A phenylalanine set in a loop is the only aromatic residue at this site on a bacterial polymerase nucleotidyl transferase domain-containing protein. The site also takes in a strand and a helix bearing both hydrophobic and charged side chains. The binder is a nanobody. Its structures are computed, and every verdict on binding describes a predicted interface that no experiment has tested.

Target sequence: MLTPEERTSLDLIRAELEALLAPRRPRLILFGSKARNEETPDSDTDVAIIVPGLDRTLRQKIIEIIVRIEVERVTPLSTLILDAEEFERLKRRERRLALDIEREGIPL

Starting nanobody: ELQLVESGGGLVQAGGSLTVSCAASGDVSGIYVMGWSRQAPGKERELVAEIKDDGEINYADTVKGRFTISRDNAKNTLYLQMNSLKPEDTAMYYCAALAQNRRGFLHLHWGQGTQVTVSG

Numbering runs sequentially along each chain, without an antibody scheme. In the starting model, CDR3 lies along the target's strand around T79, while the binder's Y32, K52, L98 and L108 face the helix. Framework residues R45, L47 and W110 cover the area around target V71 and V74. Each design is compared with the working design, the best so far, which at first is the starting nanobody.

## Design 1: F105H+L106R

Both edits fall in CDR3. F105 rests against target F31, D46, S78, L80 and L97. L106 touches target I63 and I81, and its backbone hydrogen-bonds to that of T79. Predicted binding is reduced, and the pair is dropped.

H105 keeps only F31 and L80, while R106 holds I63 and the backbone bond but loses I81. Elsewhere, binder Y32 leaves target I63, and binder H107 moves its hydrogen bond from target S78 to D44. Polar side chains probably suit these hydrophobic patches poorly, though the two effects cannot be separated.

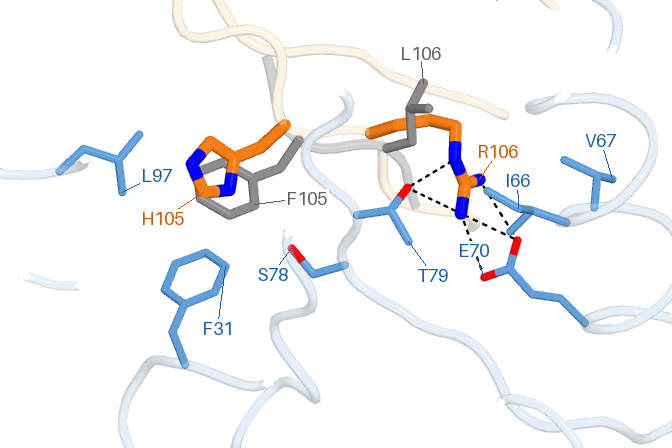
F105H+L106R with target F31, I66, V67, E70, S78, T79 and L97, showing old side chains in gray, new ones in orange and target residues in blue. Only one of the repeated predictions is pictured each time, with dashes for its possible hydrogen bonds; the description keeps to bonds found in a majority of the models.

## Design 2: L106V

Valine shortens the leucine that spans target I63 and I81. The result is a large predicted loss, so leucine stays.

V106 keeps the backbone pairing with target T79 and adds another hydrogen bond there, but reaches neither isoleucine. Hydrogen bonds to the strand apparently cannot make up for the lost hydrophobic packing.

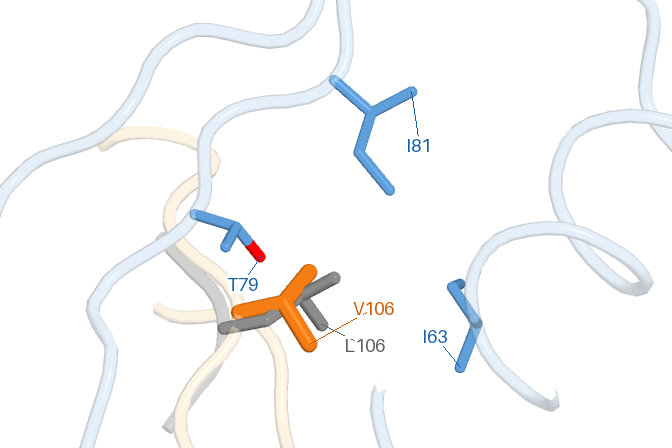
L106V beside target I63, T79 and I81.

## Design 3: G104T

G104 in CDR3 only grazes target T79 and L80. With threonine here, the design underperforms badly in silico and is set aside.

T104 brushes the same residues plus target L97, so the contacts do not explain the drop. The loop may need a backbone shape that glycine adopts more easily.

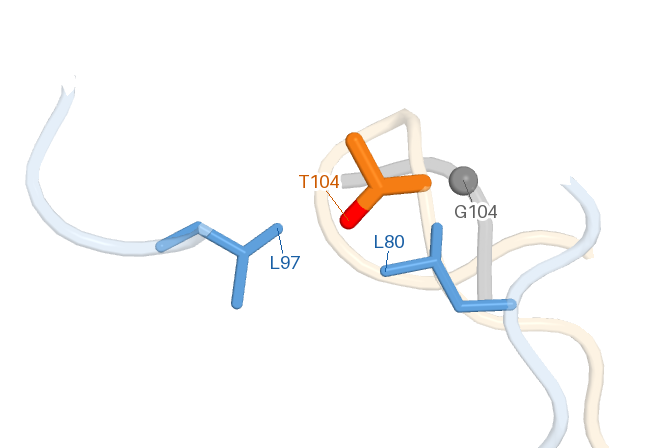
G104T near target L80 and L97.

## Design 4: Y32F+D54G

Y32 in CDR1 leans on target I63, and D54 in CDR2 has no lasting partner on the target. Predicted binding is essentially unchanged, and neither edit is kept.

F32 still meets I63, and G54 stays out of contact. Unless the edits offset each other, neither the hydroxyl nor the carboxylate seems to contribute much.

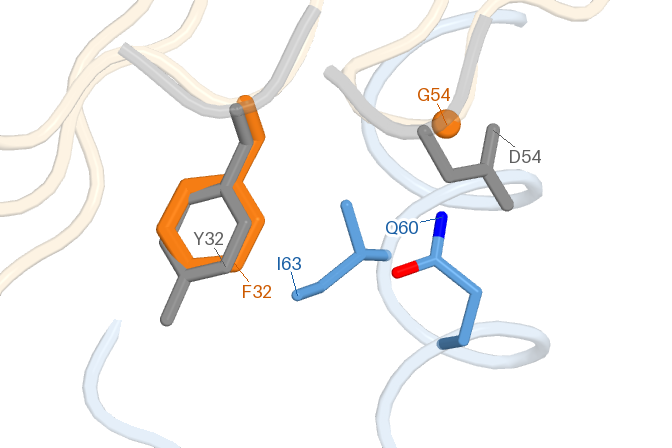
Y32F+D54G with target Q60 and I63.

## Design 5: K52F

K52 in CDR2 lies against target E64 and forms a salt bridge with it. Phenylalanine in its place improves predicted binding, and K52F enters the working design.

The salt bridge is gone, but the ring covers Q60, I63 and E64 on the target helix. Binder R45 gains contact with target V71, and binder L47 with target R68. Broader packing seems to outweigh the ion pair, even though binder E50 now sits near the like charge of E64.

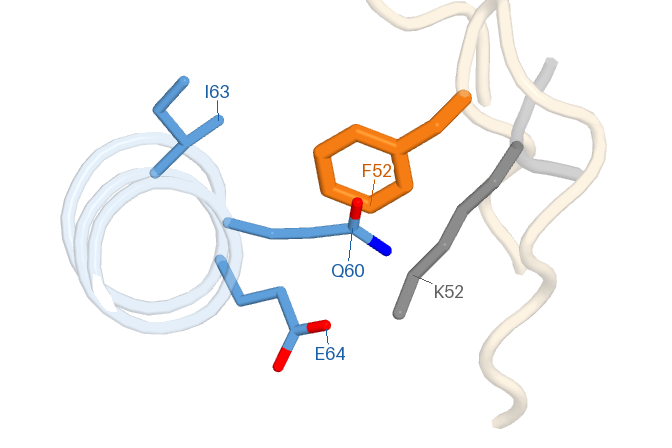
K52F against target Q60, I63 and E64.

## Design 6: F52T

Threonine replaces the new ring over target Q60, I63 and E64. Predicted affinity is much lower, and F52 remains.

T52 scarcely reaches Q60, and binder N58 loses a hydrogen bond to target E64. Threonine is probably too short for the gap, offering neither the ring's surface nor the lysine's charge.

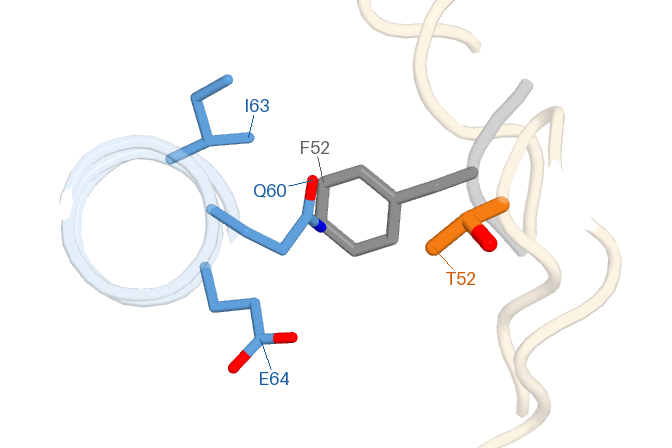
F52T facing target Q60, I63 and E64.

## Design 7: D54Y+F105D

In the current working design, binder D54 forms a salt bridge with target R56, while F105 sits among target F31, D46, S78, L80 and L97. Editing both is predicted to be harmful, and neither change carries forward.

Y54 trades the salt bridge for contact with target Q60, which binder F52 gives up. D105 only skims target S78, T79 and L80. A likely cause is the small acid in a largely hydrophobic patch that already holds D46, but D54Y may share the blame.

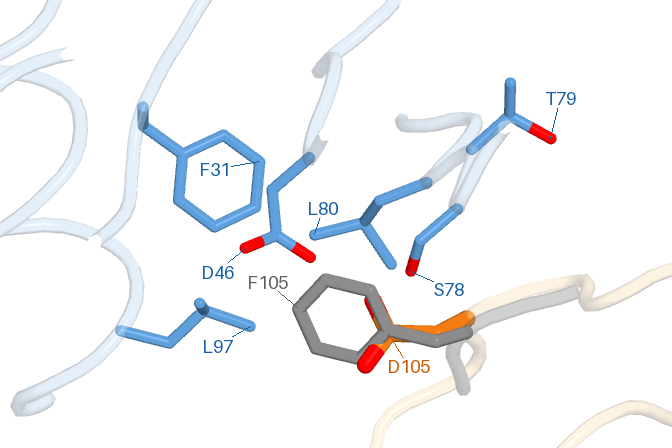
F105D among target F31, D46, S78, T79, L80 and L97.

## Design 8: E56T

Binder E56 in CDR2 makes only a glancing contact with target Q60. Threonine brings a predicted gain, so the working design now carries K52F+E56T.

T56 both rests on Q60 and hydrogen-bonds to it. Binder R45 and L47 pick up target E72, while the bridge from binder D54 to target R56 disappears. A short hydroxyl side chain plausibly meets the glutamine amide more neatly than a long, flexible acid does.

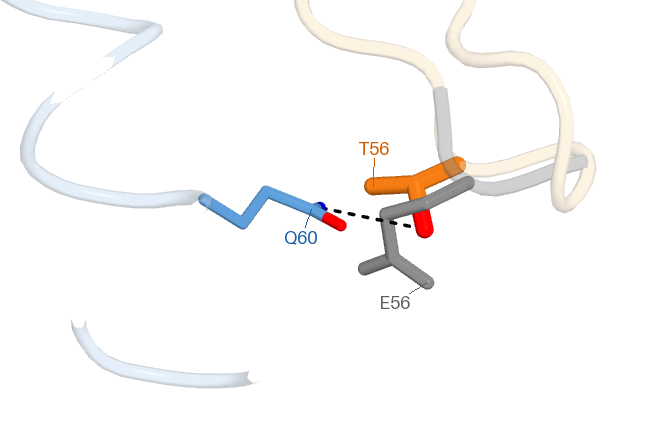
E56T next to target Q60.

## Design 9: D54N

D54, now in faint contact with target Q60, becomes its neutral amide. The edit is predicted to be harmless but brings no advantage, and aspartate stays.

N54 hydrogen-bonds to Q60. Such a bond may do little more than replace one made with water.

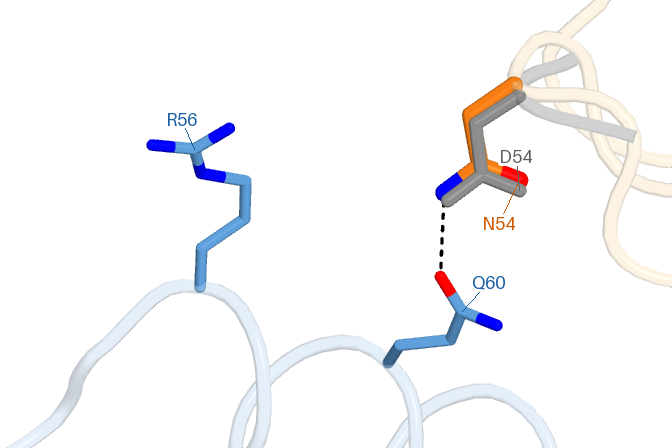
D54N with target R56 and Q60.

## Design 10: G104V

Valine adds a hydrophobic side chain where glycine lightly touches target T79 and L80. This variant underperforms the working design in silico and is not kept.

V104 settles against L80, but neighbouring F105 loses target D46 and S78. As with threonine, a branched residue here may distort the loop.

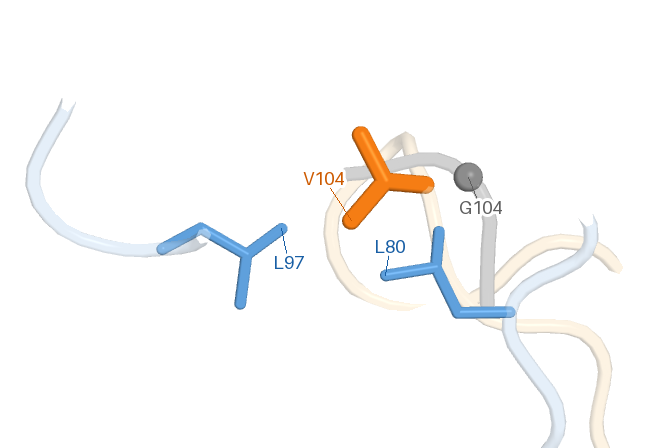
G104V beside target L80 and L97.

## Design 11: L106I

The leucine between target I63 and I81 is swapped for its isomer. Predicted binding is sharply reduced, and the edit is discarded.

I106 retains I81 and the backbone bond to target T79 but misses I63, which binder L98 now touches. The framework also loses contacts with target R68 and E72. Since size and hydrophobicity are similar, branching next to the backbone is the probable problem.

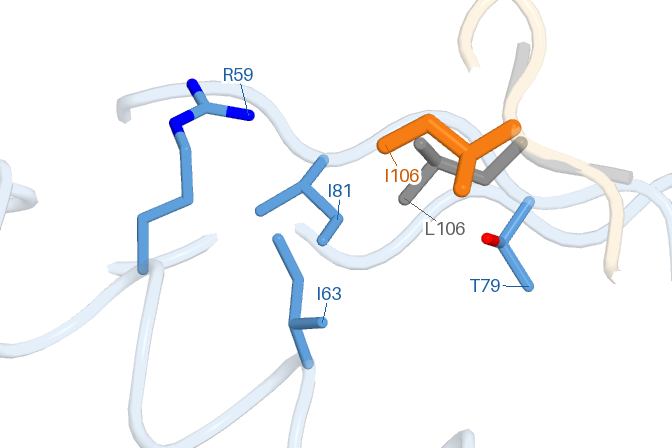
L106I with target R59, I63, T79 and I81.

## Design 12: L106T

The same leucine, in contact with target I63 and I81, becomes a small polar residue. Predicted affinity is far lower, leaving the working design as it is.

T106 keeps the backbone pairing and makes an extra hydrogen bond to target T79, yet loses both isoleucines. This repeats the valine pattern and suggests that the position needs enough reach to meet the helix.

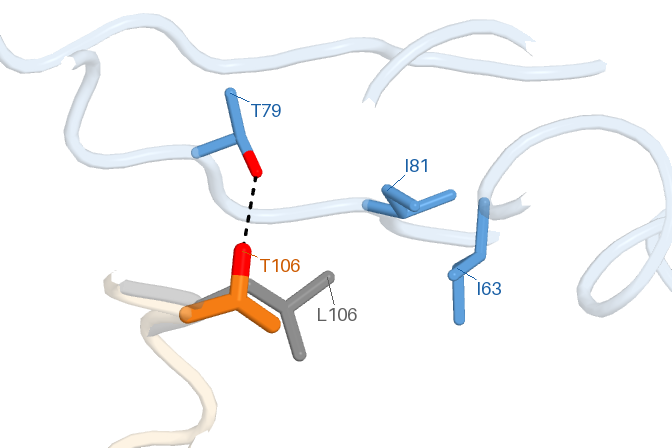
L106T near target I63, T79 and I81.

## Design 13: F105G

Glycine removes the ring that contacts target F31, D46, S78, L80 and L97. The outcome is a predicted loss, and phenylalanine is retained.

G105 has only marginal contact with the target strand, and binder L106 slips off target I81. A new salt bridge from binder R103 to target D46 does not compensate. This single edit suggests that the ring supplies useful packing and may also steady its neighbour.

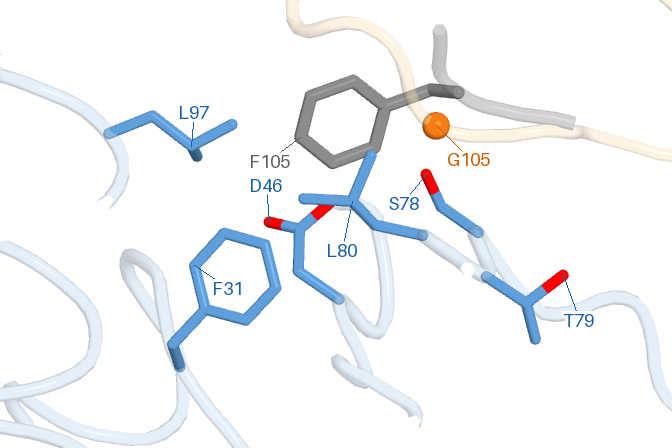
F105G among target F31, D46, S78, T79, L80 and L97.

## Design 14: Y32F

The CDR1 tyrosine on target I63 loses its hydroxyl, this time as the only edit. Predicted affinity is about the same, and the edit is not adopted.

F32 preserves the I63 contact, so the hydroxyl appears dispensable.

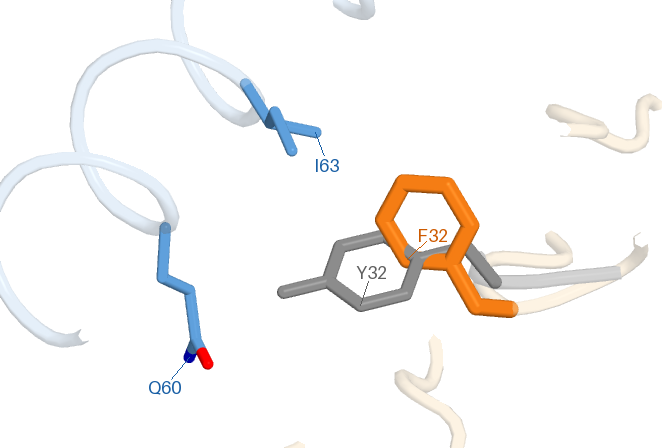
Y32F beside target Q60 and I63.

## Design 15: L108Y

L108 in CDR3 sits against E70 and V71 of the target helix. Tyrosine here is predicted to be very harmful, so leucine remains.

Y108 touches target V67 and V71 and leaves E70. Binder R45 loses target E72 and V74, and binder L47 loses target R68. New contacts elsewhere, including a salt bridge from binder D53 to target R56, fall short of offsetting this. The larger ring may tilt the framework away from the helix.

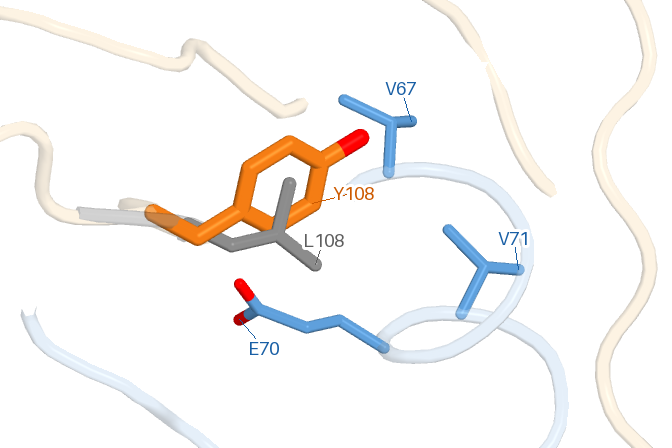
L108Y against target V67, E70 and V71.

## Design 16: F52Y

A hydroxyl is added to the ring covering target Q60, I63 and E64. Predicted binding is reduced, and F52 stays.

Y52 keeps Q60 and E64 but loses I63, and framework contacts with target R68 and E72 are lost too. Accommodating the hydroxyl probably shifts the ring. Of the residues tried at 52, only phenylalanine packs against I63.

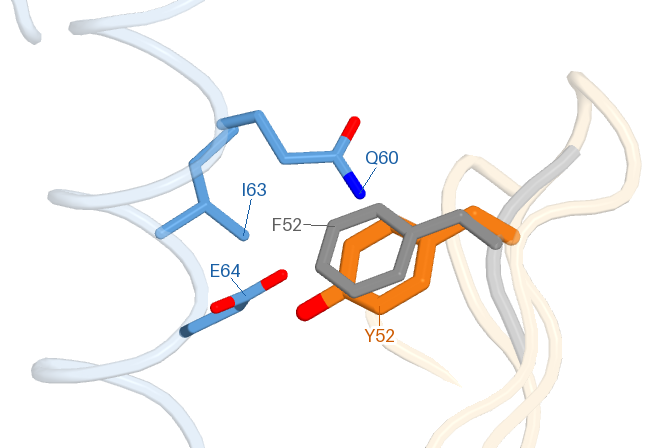
F52Y facing target Q60, I63 and E64.

## Design 17: Y32Q+L106Y

Binder Y32 and L106 both touch target I63, and L106 also meets I81 and pairs with the T79 backbone. The double edit outperforms the working design in silico, and both changes are kept.

Y106 preserves all of the leucine's contacts and adds a hydrogen bond to target R59. Q32 has no persistent contact, while binder L98 now reaches I63. Tyrosine, like leucine, is unbranched at its first side-chain carbon, which may let it span helix and strand. The contacts point to L106Y, but neither edit is tested alone, so the gain belongs to the pair.

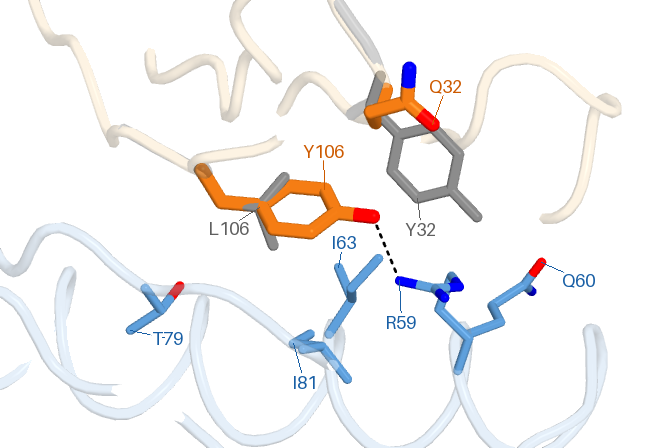
Y32Q+L106Y with target R59, Q60, I63, T79 and I81.

## The final design

The best design overall is design 17, which carries Y32Q+K52F+E56T+L106Y. Its predicted binding is greatly improved over the start, and its interface is modelled with confidence.

Final sequence: ELQLVESGGGLVQAGGSLTVSCAASGDVSGIQVMGWSRQAPGKERELVAEIFDDGTINYADTVKGRFTISRDNAKNTLYLQMNSLKPEDTAMYYCAALAQNRRGFYHLHWGQGTQVTVSG

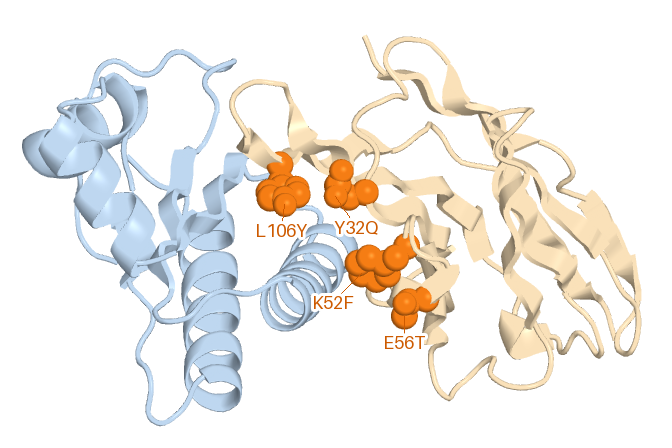
The whole final complex, with the target pale blue, the binder pale orange and side chains that differ from the start as orange spheres.

## What this target wants

The predictions favor a CDR3 that pairs its backbone with target T79 and packs large side chains alongside. At binder position 105 they prefer phenylalanine, against target F31, L80 and L97. Position 106 does best reaching both target I63 and I81, as leucine does, or tyrosine in the company of Q32. Glycine is preferred at 104, and leucine over tyrosine at 108.

On the helix, the models favor phenylalanine at binder position 52 and threonine at 56, where it hydrogen-bonds to target Q60. Framework R45, L47 and W110 cover the target from R68 to P76, although no edit tests them. Position 54 tolerates asparagine, and 32 does without its hydroxyl.

The predictions disfavor valine, isoleucine or threonine at 106, branched residues at 104, loss of the ring at 105, and threonine or tyrosine at 52. Across these designs, an added hydrogen bond or salt bridge does not rescue predicted binding when hydrophobic packing at 105 or 106 is lost.